A binder for this site on the sulfurtransferase TusE has to satisfy two kinds of chemistry at once. Aromatic and aliphatic side chains form a greasy patch, while arginine, lysine and glutamine line its edge and need polar partners or access to water. The binder here was a helical miniprotein of 92 residues.

Target sequence: MEFNGTEISTDAQGYLTHLQDWSEALAGEIARREGITLSEAHWQVIHFVRAFYLQYNTSPAVRMLVKAMAQAYGEEKGNSRYLFRLFPEGPAKQATKIAGLPKPVKCL

Starting binder: SELAREIERLIAESARLLKILKRMVENAGSASFSAIDRLIEIVRKVMQELFNKALADDEPPSEDRSRRDSEAISLFFIKESLRKAHERKKAQ

In silico complex, binder last:
């Protein structure tokens, strides 16, 4: 993909192939291509997903996102309906892609 | 069932560590800098073992899986609280 006059390498599904290319500015462009305008609520999820990956070398499943959001922000934000409203094509999939992390081995 | 037993053992260890870490966070002013640092490292290693096994488990939803998931998430946030306490002591 092209970003700020630079060619950024992605796979056919839009996941970064070089994780070091990621920036918060690039995350905004990836989200825009996914039809998403990043809000503070989106960034809360994206920052968790990146921290989780840096700790565990894998991205979290939807069930983990739900529990983490419930723990950090309460049940109103810790549920599947809320997360799918933020990421309509799948919270784990879209948040991982926007976070610049590798495609999940198990796409759920 | 060997995997299920190993997962249950790790959950029991994380639950025990969770109780210890909650008490340490409550008493952060009395905990030494090096004691907090060692606990953070132990939690990190247990979290890696627990999450790796939980993520590799494709079993349907169960109360045991839900408990494992909840404890793993609690450990994640407890580690962040300990890191904040560690940074506060370092700044003193």
């Amino acid at each position: 993909m092209e970003f700020n006059g630079t060619e950024i390498s992605t796979d056919a599904q839009g996941y970064l192939t070089h994780l070091q290319d990621w920036s918060e500015a690039l995350a905004g462009e990836i989200a825009r291509r996914e039809g998403i305008t990043l809000s503070e609520a989106h960034w809360q999820v994206i920052h968790f997903v990146r921290a989780f990956y840096l700790q565990y070398n894998t991205s979290p499943a939807v069930r983990m996102l739900v529990k983490a959001m419930a723990q950090a922000y309460g049940e109103e934000k810790g549920n599947s309906r809320y997360l799918f409203r933020l990421f309509p094509e799948g919270p784990a999939k879209q948040a991982t892609k926007i976070a610049g992390l590798p495609k999940p081995v198990k796409c759920l | 069932s060997e995997l299920a037993r190993e997962i249950e053992r790790l959950i029991a260890e994380s639950a025990r560590l969770l109780k210890i870490l909650k008490r340490m966070v409550e008493n952060a002013g009395s905990a030494s800098f090096s004691a907090i640092d060692r606990l953070i490292e132990i939690v990190r290693k247990v979290m890696q073992e627990l999450f790796n096994k939980a993520l590799a488990d494709d079993e349907p939803p169960s109360e045991d899986r839900s408990r494992r998931d909840s404890e793993a998430i609690s450990l994640f946030f407890i580690k962040e609280s300990l890191r904040k306490a560690h940074e506060r002591k370092k700044a003193q």

All structures and effects came from computation, by comparing predicted interfaces, and none was measured.

At the start, binder F51 on helix 2 and I73, F76 and F77 on helix 3 covered the patch, which includes target F48, F52, Y56, M64 and A68. Along the edge, binder D69 formed a salt bridge with target R63, and binder S66 and S70 hydrogen-bonded to target K67. Each mutant was made from, and compared with, the best design so far, called the working design.

The first mutant combined S66→D, D69→W and F76→M, and came out far behind in the prediction. It could not be placed reliably on the target. Tryptophan cannot keep the salt bridge to target R63, which is a plausible cost, but the effects of the three mutations could not be separated.

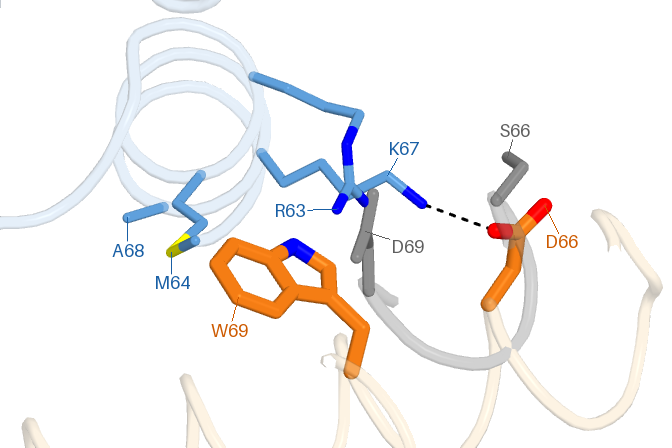
D69→W and S66→D, with old side chains in gray, new ones in orange, and target R63, M64, K67 and A68 in blue. The close-ups each come from a single predicted structure, whose polar contacts are dashed; a bond that most other predictions lack is treated as absent in the text.

With S66→Q alone, the binder was predicted to bind more weakly. Serine had hydrogen-bonded to target K67, and the mutant's pose was uncertain. Glutamine can make such bonds too, so its greater length may have been the difficulty.

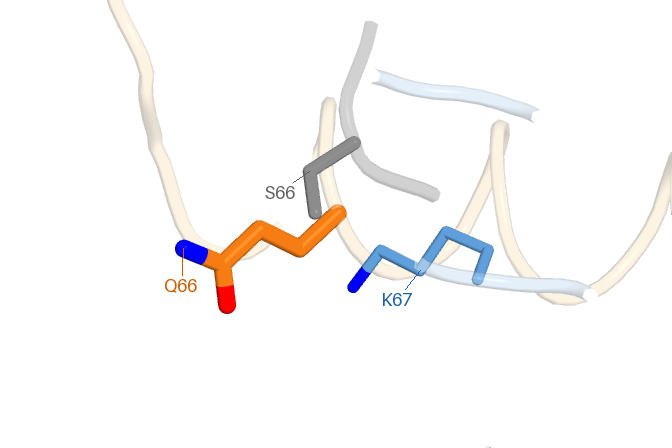
S66→Q beside target K67.

R44→Q, D69→E and F76→I together came out ahead in the prediction. Binder Q44 stayed against target Q55 and added a backbone hydrogen bond to it. The longer E69 formed salt bridges with both target R63 and K67, while I76 kept the ring's neighbors, target F48, A51, F52 and Y56, and also touched Q55. Any of these might have explained the gain, and all three mutations passed into the new working design.

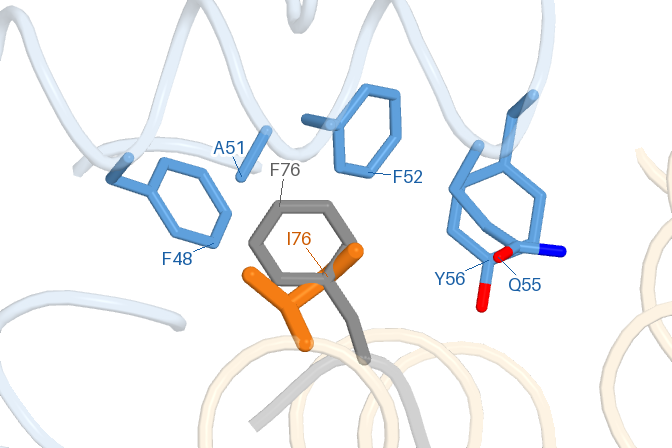
F76→I among target F48, A51, F52, Q55 and Y56, with the old binder laid onto the new pose.

Reversing one of them, I76→F, put the mutant far behind in the prediction. Phenylalanine touched the same target residues as isoleucine, but backbone hydrogen bonds were lost between binder Q44 and target Q55 and between binder S70 and target Q71. The larger ring probably changed how the helices sat, a reminder that the same neighbors need not mean the same fit.

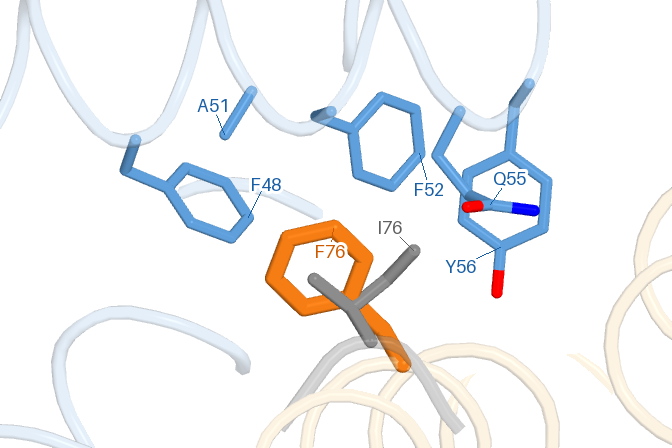
I76→F among target F48, A51, F52, Q55 and Y56, with the old binder superimposed on the new pose.

A mutant carrying F51→Y, R65→K and I73→Y was predicted to bind much more weakly, and had no dependable pose. Binder I73 had nestled among target F48, M64, K67, A68 and Q71, where a bulky phenol might not fit, although the other mutations could have contributed.

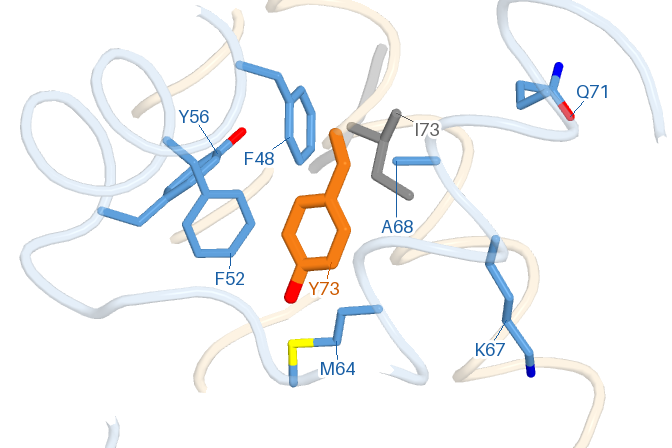
I73→Y with target F48, F52, Y56, M64, K67, A68 and Q71.

A72→M left the prediction about level. Methionine still lay against target Y56 but lacked alanine's backbone hydrogen bond to it. Elsewhere, binder M47 gained contact with target Q55 and Y56 as binder Q44 let go of Q55. Gains and losses may have cancelled, and alanine was kept.

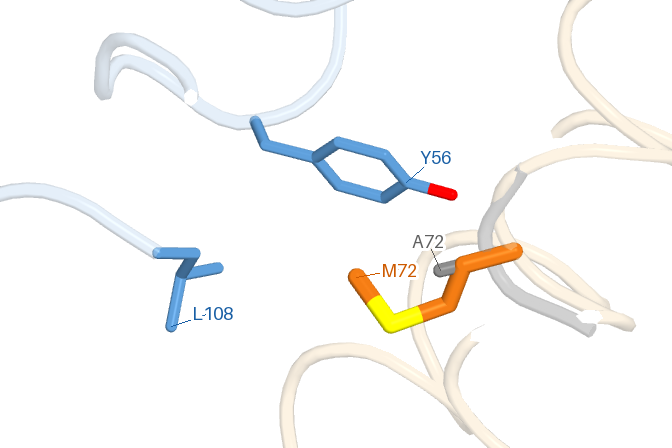
A72→M near target Y56 and L108.

The combination of S66→D, I76→Y and K79→R fell far behind in the prediction. With no trustworthy pose, its new contacts were unknown. Tyrosine at binder position 76 was a reasonable suspect, given how phenylalanine had fared there.

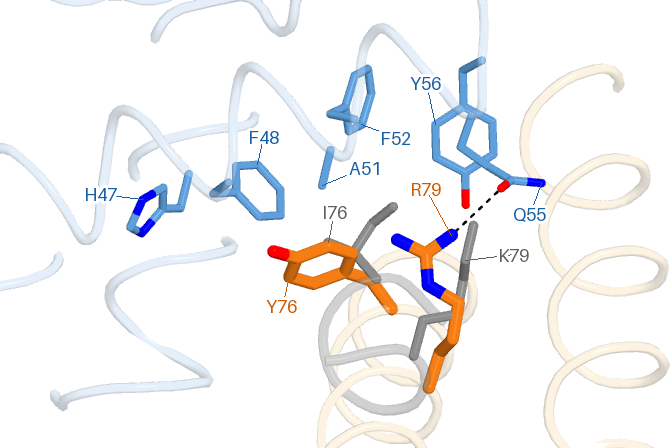
I76→Y and K79→R with target H47, F48, A51, F52, Q55 and Y56.

When S66→D and K79→R were joined instead by E69→D, predicted binding was again much weaker. Yet binder D66 formed a salt bridge with target K67, binder D69 paired with target R63 and K67, and binder R79 hydrogen-bonded to target Q55. Some contacts slipped elsewhere, including that of binder F51 with target F52, but the contacts did not readily explain so large a drop.

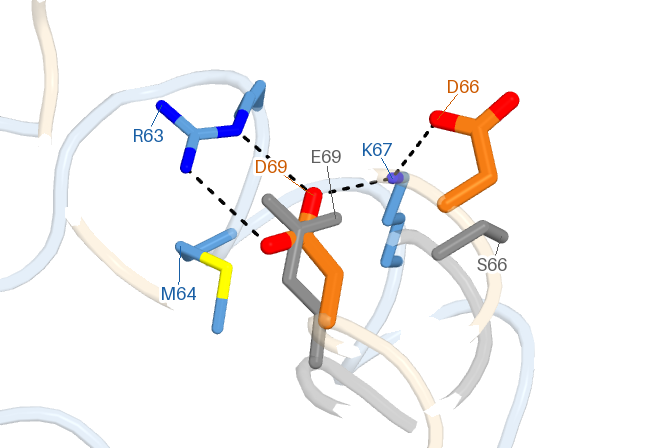
E69→D and S66→D facing target R63, M64 and K67.

E69→Y, A72→Q and K79→L together roughly tied with the working design in the prediction. The binder, however, sat differently. Its Y69 met target H47, R50, A51 and L54, away from glutamate's former partners, and its Q72 and L79 made no lasting contact. The tie therefore said little about these residues in the original pose, and the mutant was set aside.

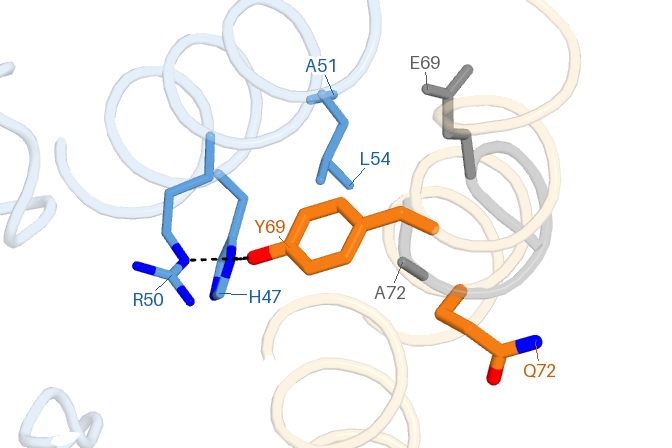
E69→Y and A72→Q with target H47, R50, A51 and L54, the old binder overlaid on the new pose.

Q44→G, S74→Q and I76→V made little difference to predicted binding. Glycine kept the backbone hydrogen bond to target Q55, while binder Q74 only grazed target Q71, to which serine had hydrogen-bonded. Valine still reached target F48, A51, F52 and Y56, suggesting that another compact, branched side chain could serve here. None of the three was carried forward.

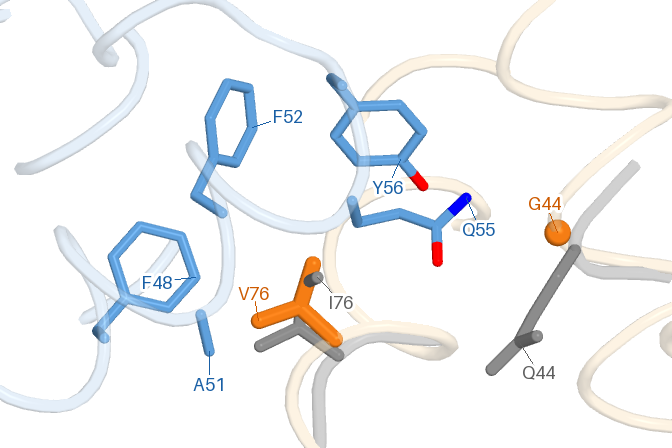
I76→V and Q44→G with target F48, A51, F52, Q55 and Y56.

The charge reversal E69→R came out far behind in the prediction. Glutamate had paired with target R63 and K67, and the mutant found no reliable placement. A positive side chain would be expected to repel both former partners.

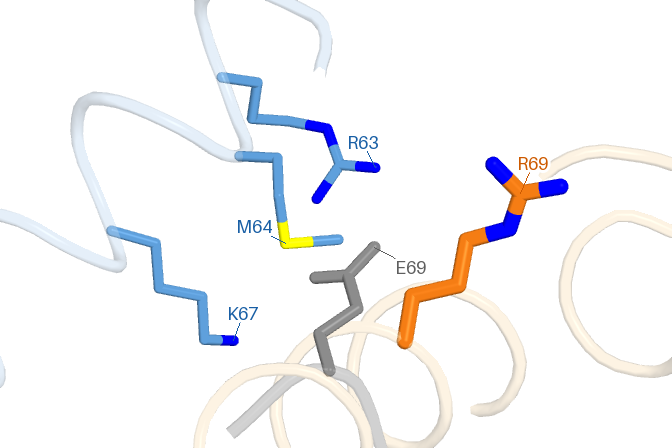
E69→R near target R63, M64 and K67, with the mutant laid onto the earlier design's pose.

On its own, I76→Y was predicted to weaken binding greatly. The pose was uncertain, but the result echoed that of phenylalanine. The hollow around target F48, F52 and Y56 seemed to suit a branched aliphatic group better than a ring, despite its own aromatic lining.

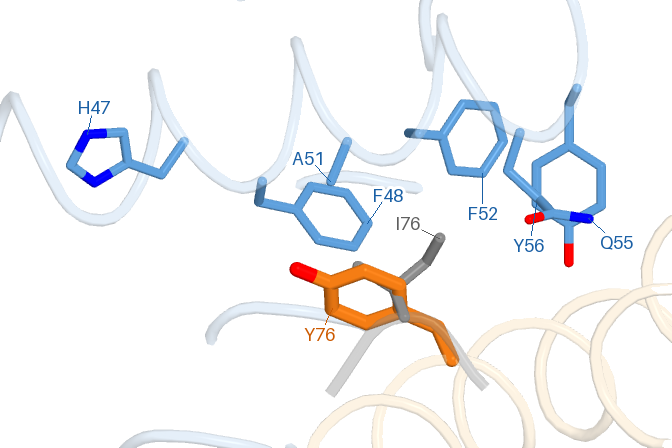
I76→Y among target H47, F48, A51, F52, Q55 and Y56.

The mutant with L55→S, D58→S and F77→L trailed far behind in the prediction. Serine in the binder's loop gave up the salt bridge that D58 had made with target K106, and binder L77 still touched target F48 but no longer reached target A72. Either loss could have mattered. Binder position 55 had no stable contact before or after.

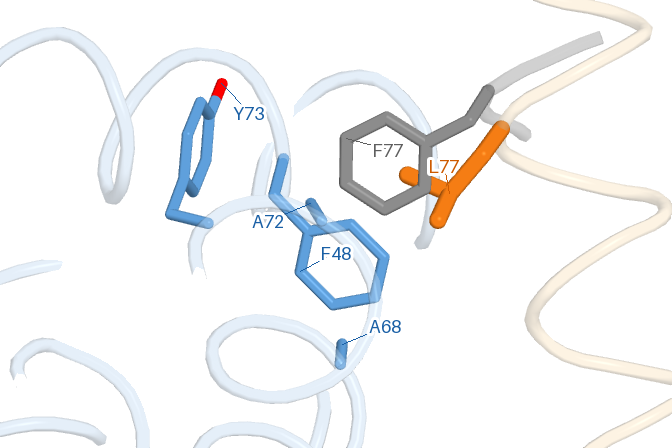
F77→L with target F48, A68, A72 and Y73.

S70→R led to much weaker predicted binding. Serine's backbone hydrogen bond with target Q71 gave way to a positive charge close to target K67, and binder S66 lost its backbone hydrogen bond to that lysine. Repulsion was the likely cause, perhaps with crowding.

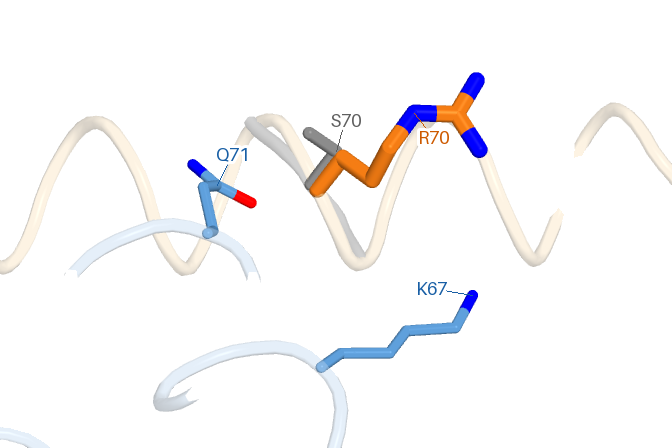
S70→R beside target K67 and Q71.

After F51→Y, the prediction was essentially unchanged. Either ring rested on target F52, Y56 and T58, so the hydroxyl appeared to be tolerated without adding anything, and phenylalanine stayed. This shifted suspicion for the earlier triple mutant's drop toward I73→Y or R65→K.

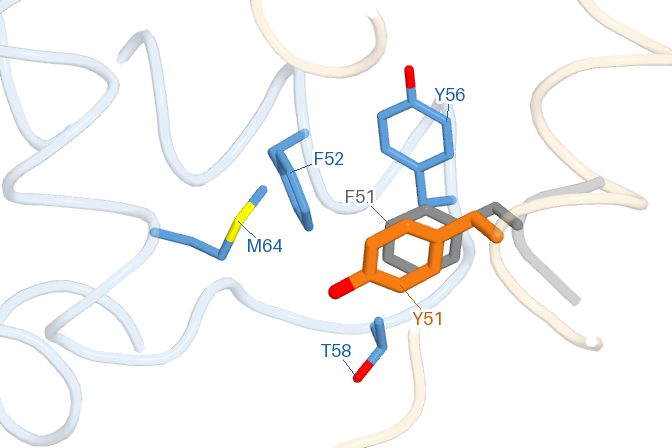
F51→Y with target F52, Y56, T58 and M64.

N52→E came out behind in the prediction. Asparagine had only brushed target Y56, and glutamate found no steady partner. The effect may have been indirect, since binder Q44 parted from target Q55 and binder F51 from target F52. Those same losses had accompanied A72→M without harm, however, so the cause remained unclear.

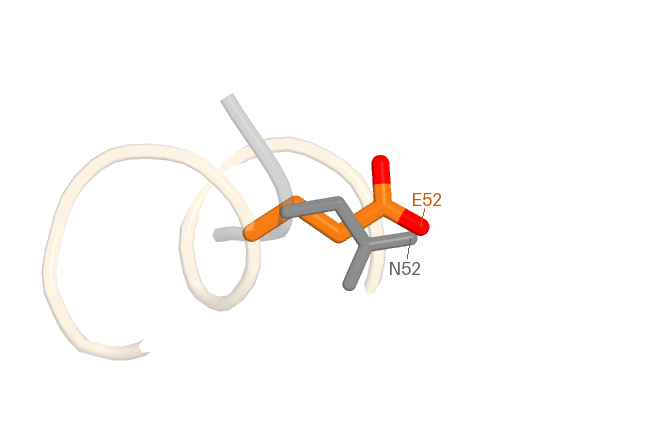
N52→E, with the old binder laid onto the new pose and no target residue near enough to draw.

With E69→W, the binder was predicted to bind far more weakly and could not be positioned with confidence. A large neutral indole offers no negative charge to target R63 and K67, which probably made it a poor substitute for glutamate at that edge.

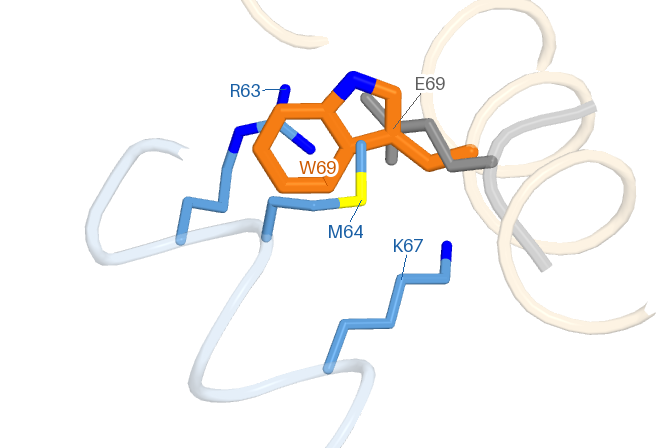
E69→W near target R63, M64 and K67, with the mutant superimposed on the earlier design's pose.

E69→D alone came out far ahead in the prediction and entered the working design. Where glutamate had spanned target R63 and K67, aspartate lay against R63 and paired only with it. Binder F51 gained contact with target M64, and binder M47 with target Y56, so the shorter acid may have let helix 2 settle better on the patch. The same mutation had been part of a much poorer mutant with S66→D and K79→R, implying that one or both of those had outweighed or undone its benefit.

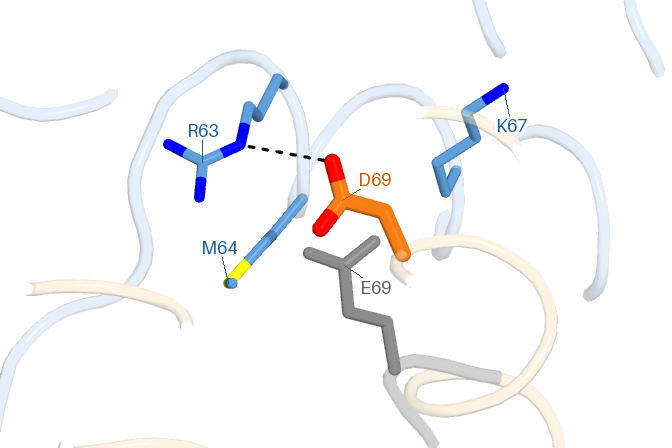
E69→D facing target R63, M64 and K67.

The Q44→R mutant was predicted to bind more tightly, and became the working design. Like glutamine, arginine leaned on target Q55 and hydrogen-bonded to its backbone, so its own contacts did not explain the gain. Binder K79 regained a hydrogen bond to target Q55, which may have helped.

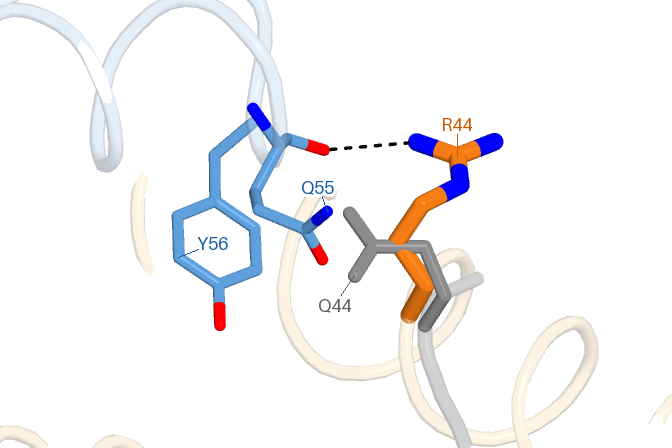
Q44→R beside target Q55 and Y56.

That mutant was the best of the series, with a confidently predicted interface.

Final binder: SELAREIERLIAESARLLKILKRMVENAGSASFSAIDRLIEIVRKVMQELFNKALADDEPPSEDRSRRDSEAISLIFIKESLRKAHERKKAQ

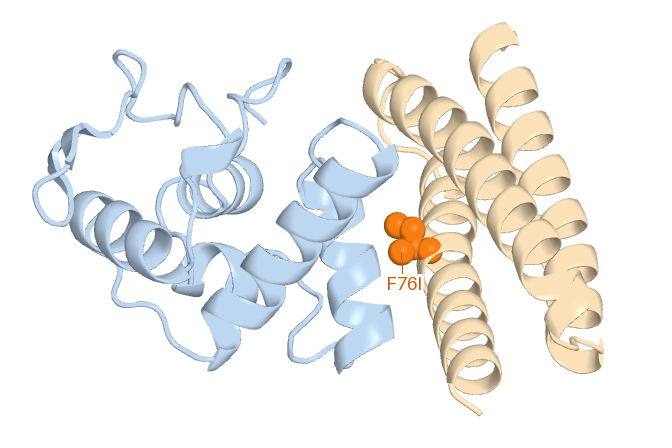
The whole final complex, with the target in pale blue, the binder in pale orange, and the side chain that differs from the start as orange spheres.

The final design came out far ahead of the start in the prediction. Because binder positions 44 and 69 had returned to their starting residues, that whole difference rested on F76→I.

For this target, the predictions favored a hydrophobic center made of binder F51, I73, I76 and F77, spread over target F48, F52, Y56, M64 and A68. The clearest preference was for a compact, branched side chain at binder position 76: isoleucine was favored, valine was tolerated in a combined mutant, and phenylalanine and tyrosine were costly. Position 51 accepted either of those rings. Support for keeping binder I73 and F77, and D58 opposite target K106, was less direct, as each had been changed only alongside other residues.

At the polar edge, the predictions favored a short acid at binder position 69 to pair with target R63, small serines at 66 and 70 beside target K67, and arginine over glutamine at 44 against target Q55. In this pose, they argued against new positive charge or extra bulk facing target R63 and K67. Additional salt bridges were no guarantee of tighter predicted binding, and side-chain length and shape appeared to matter as much as matching charge.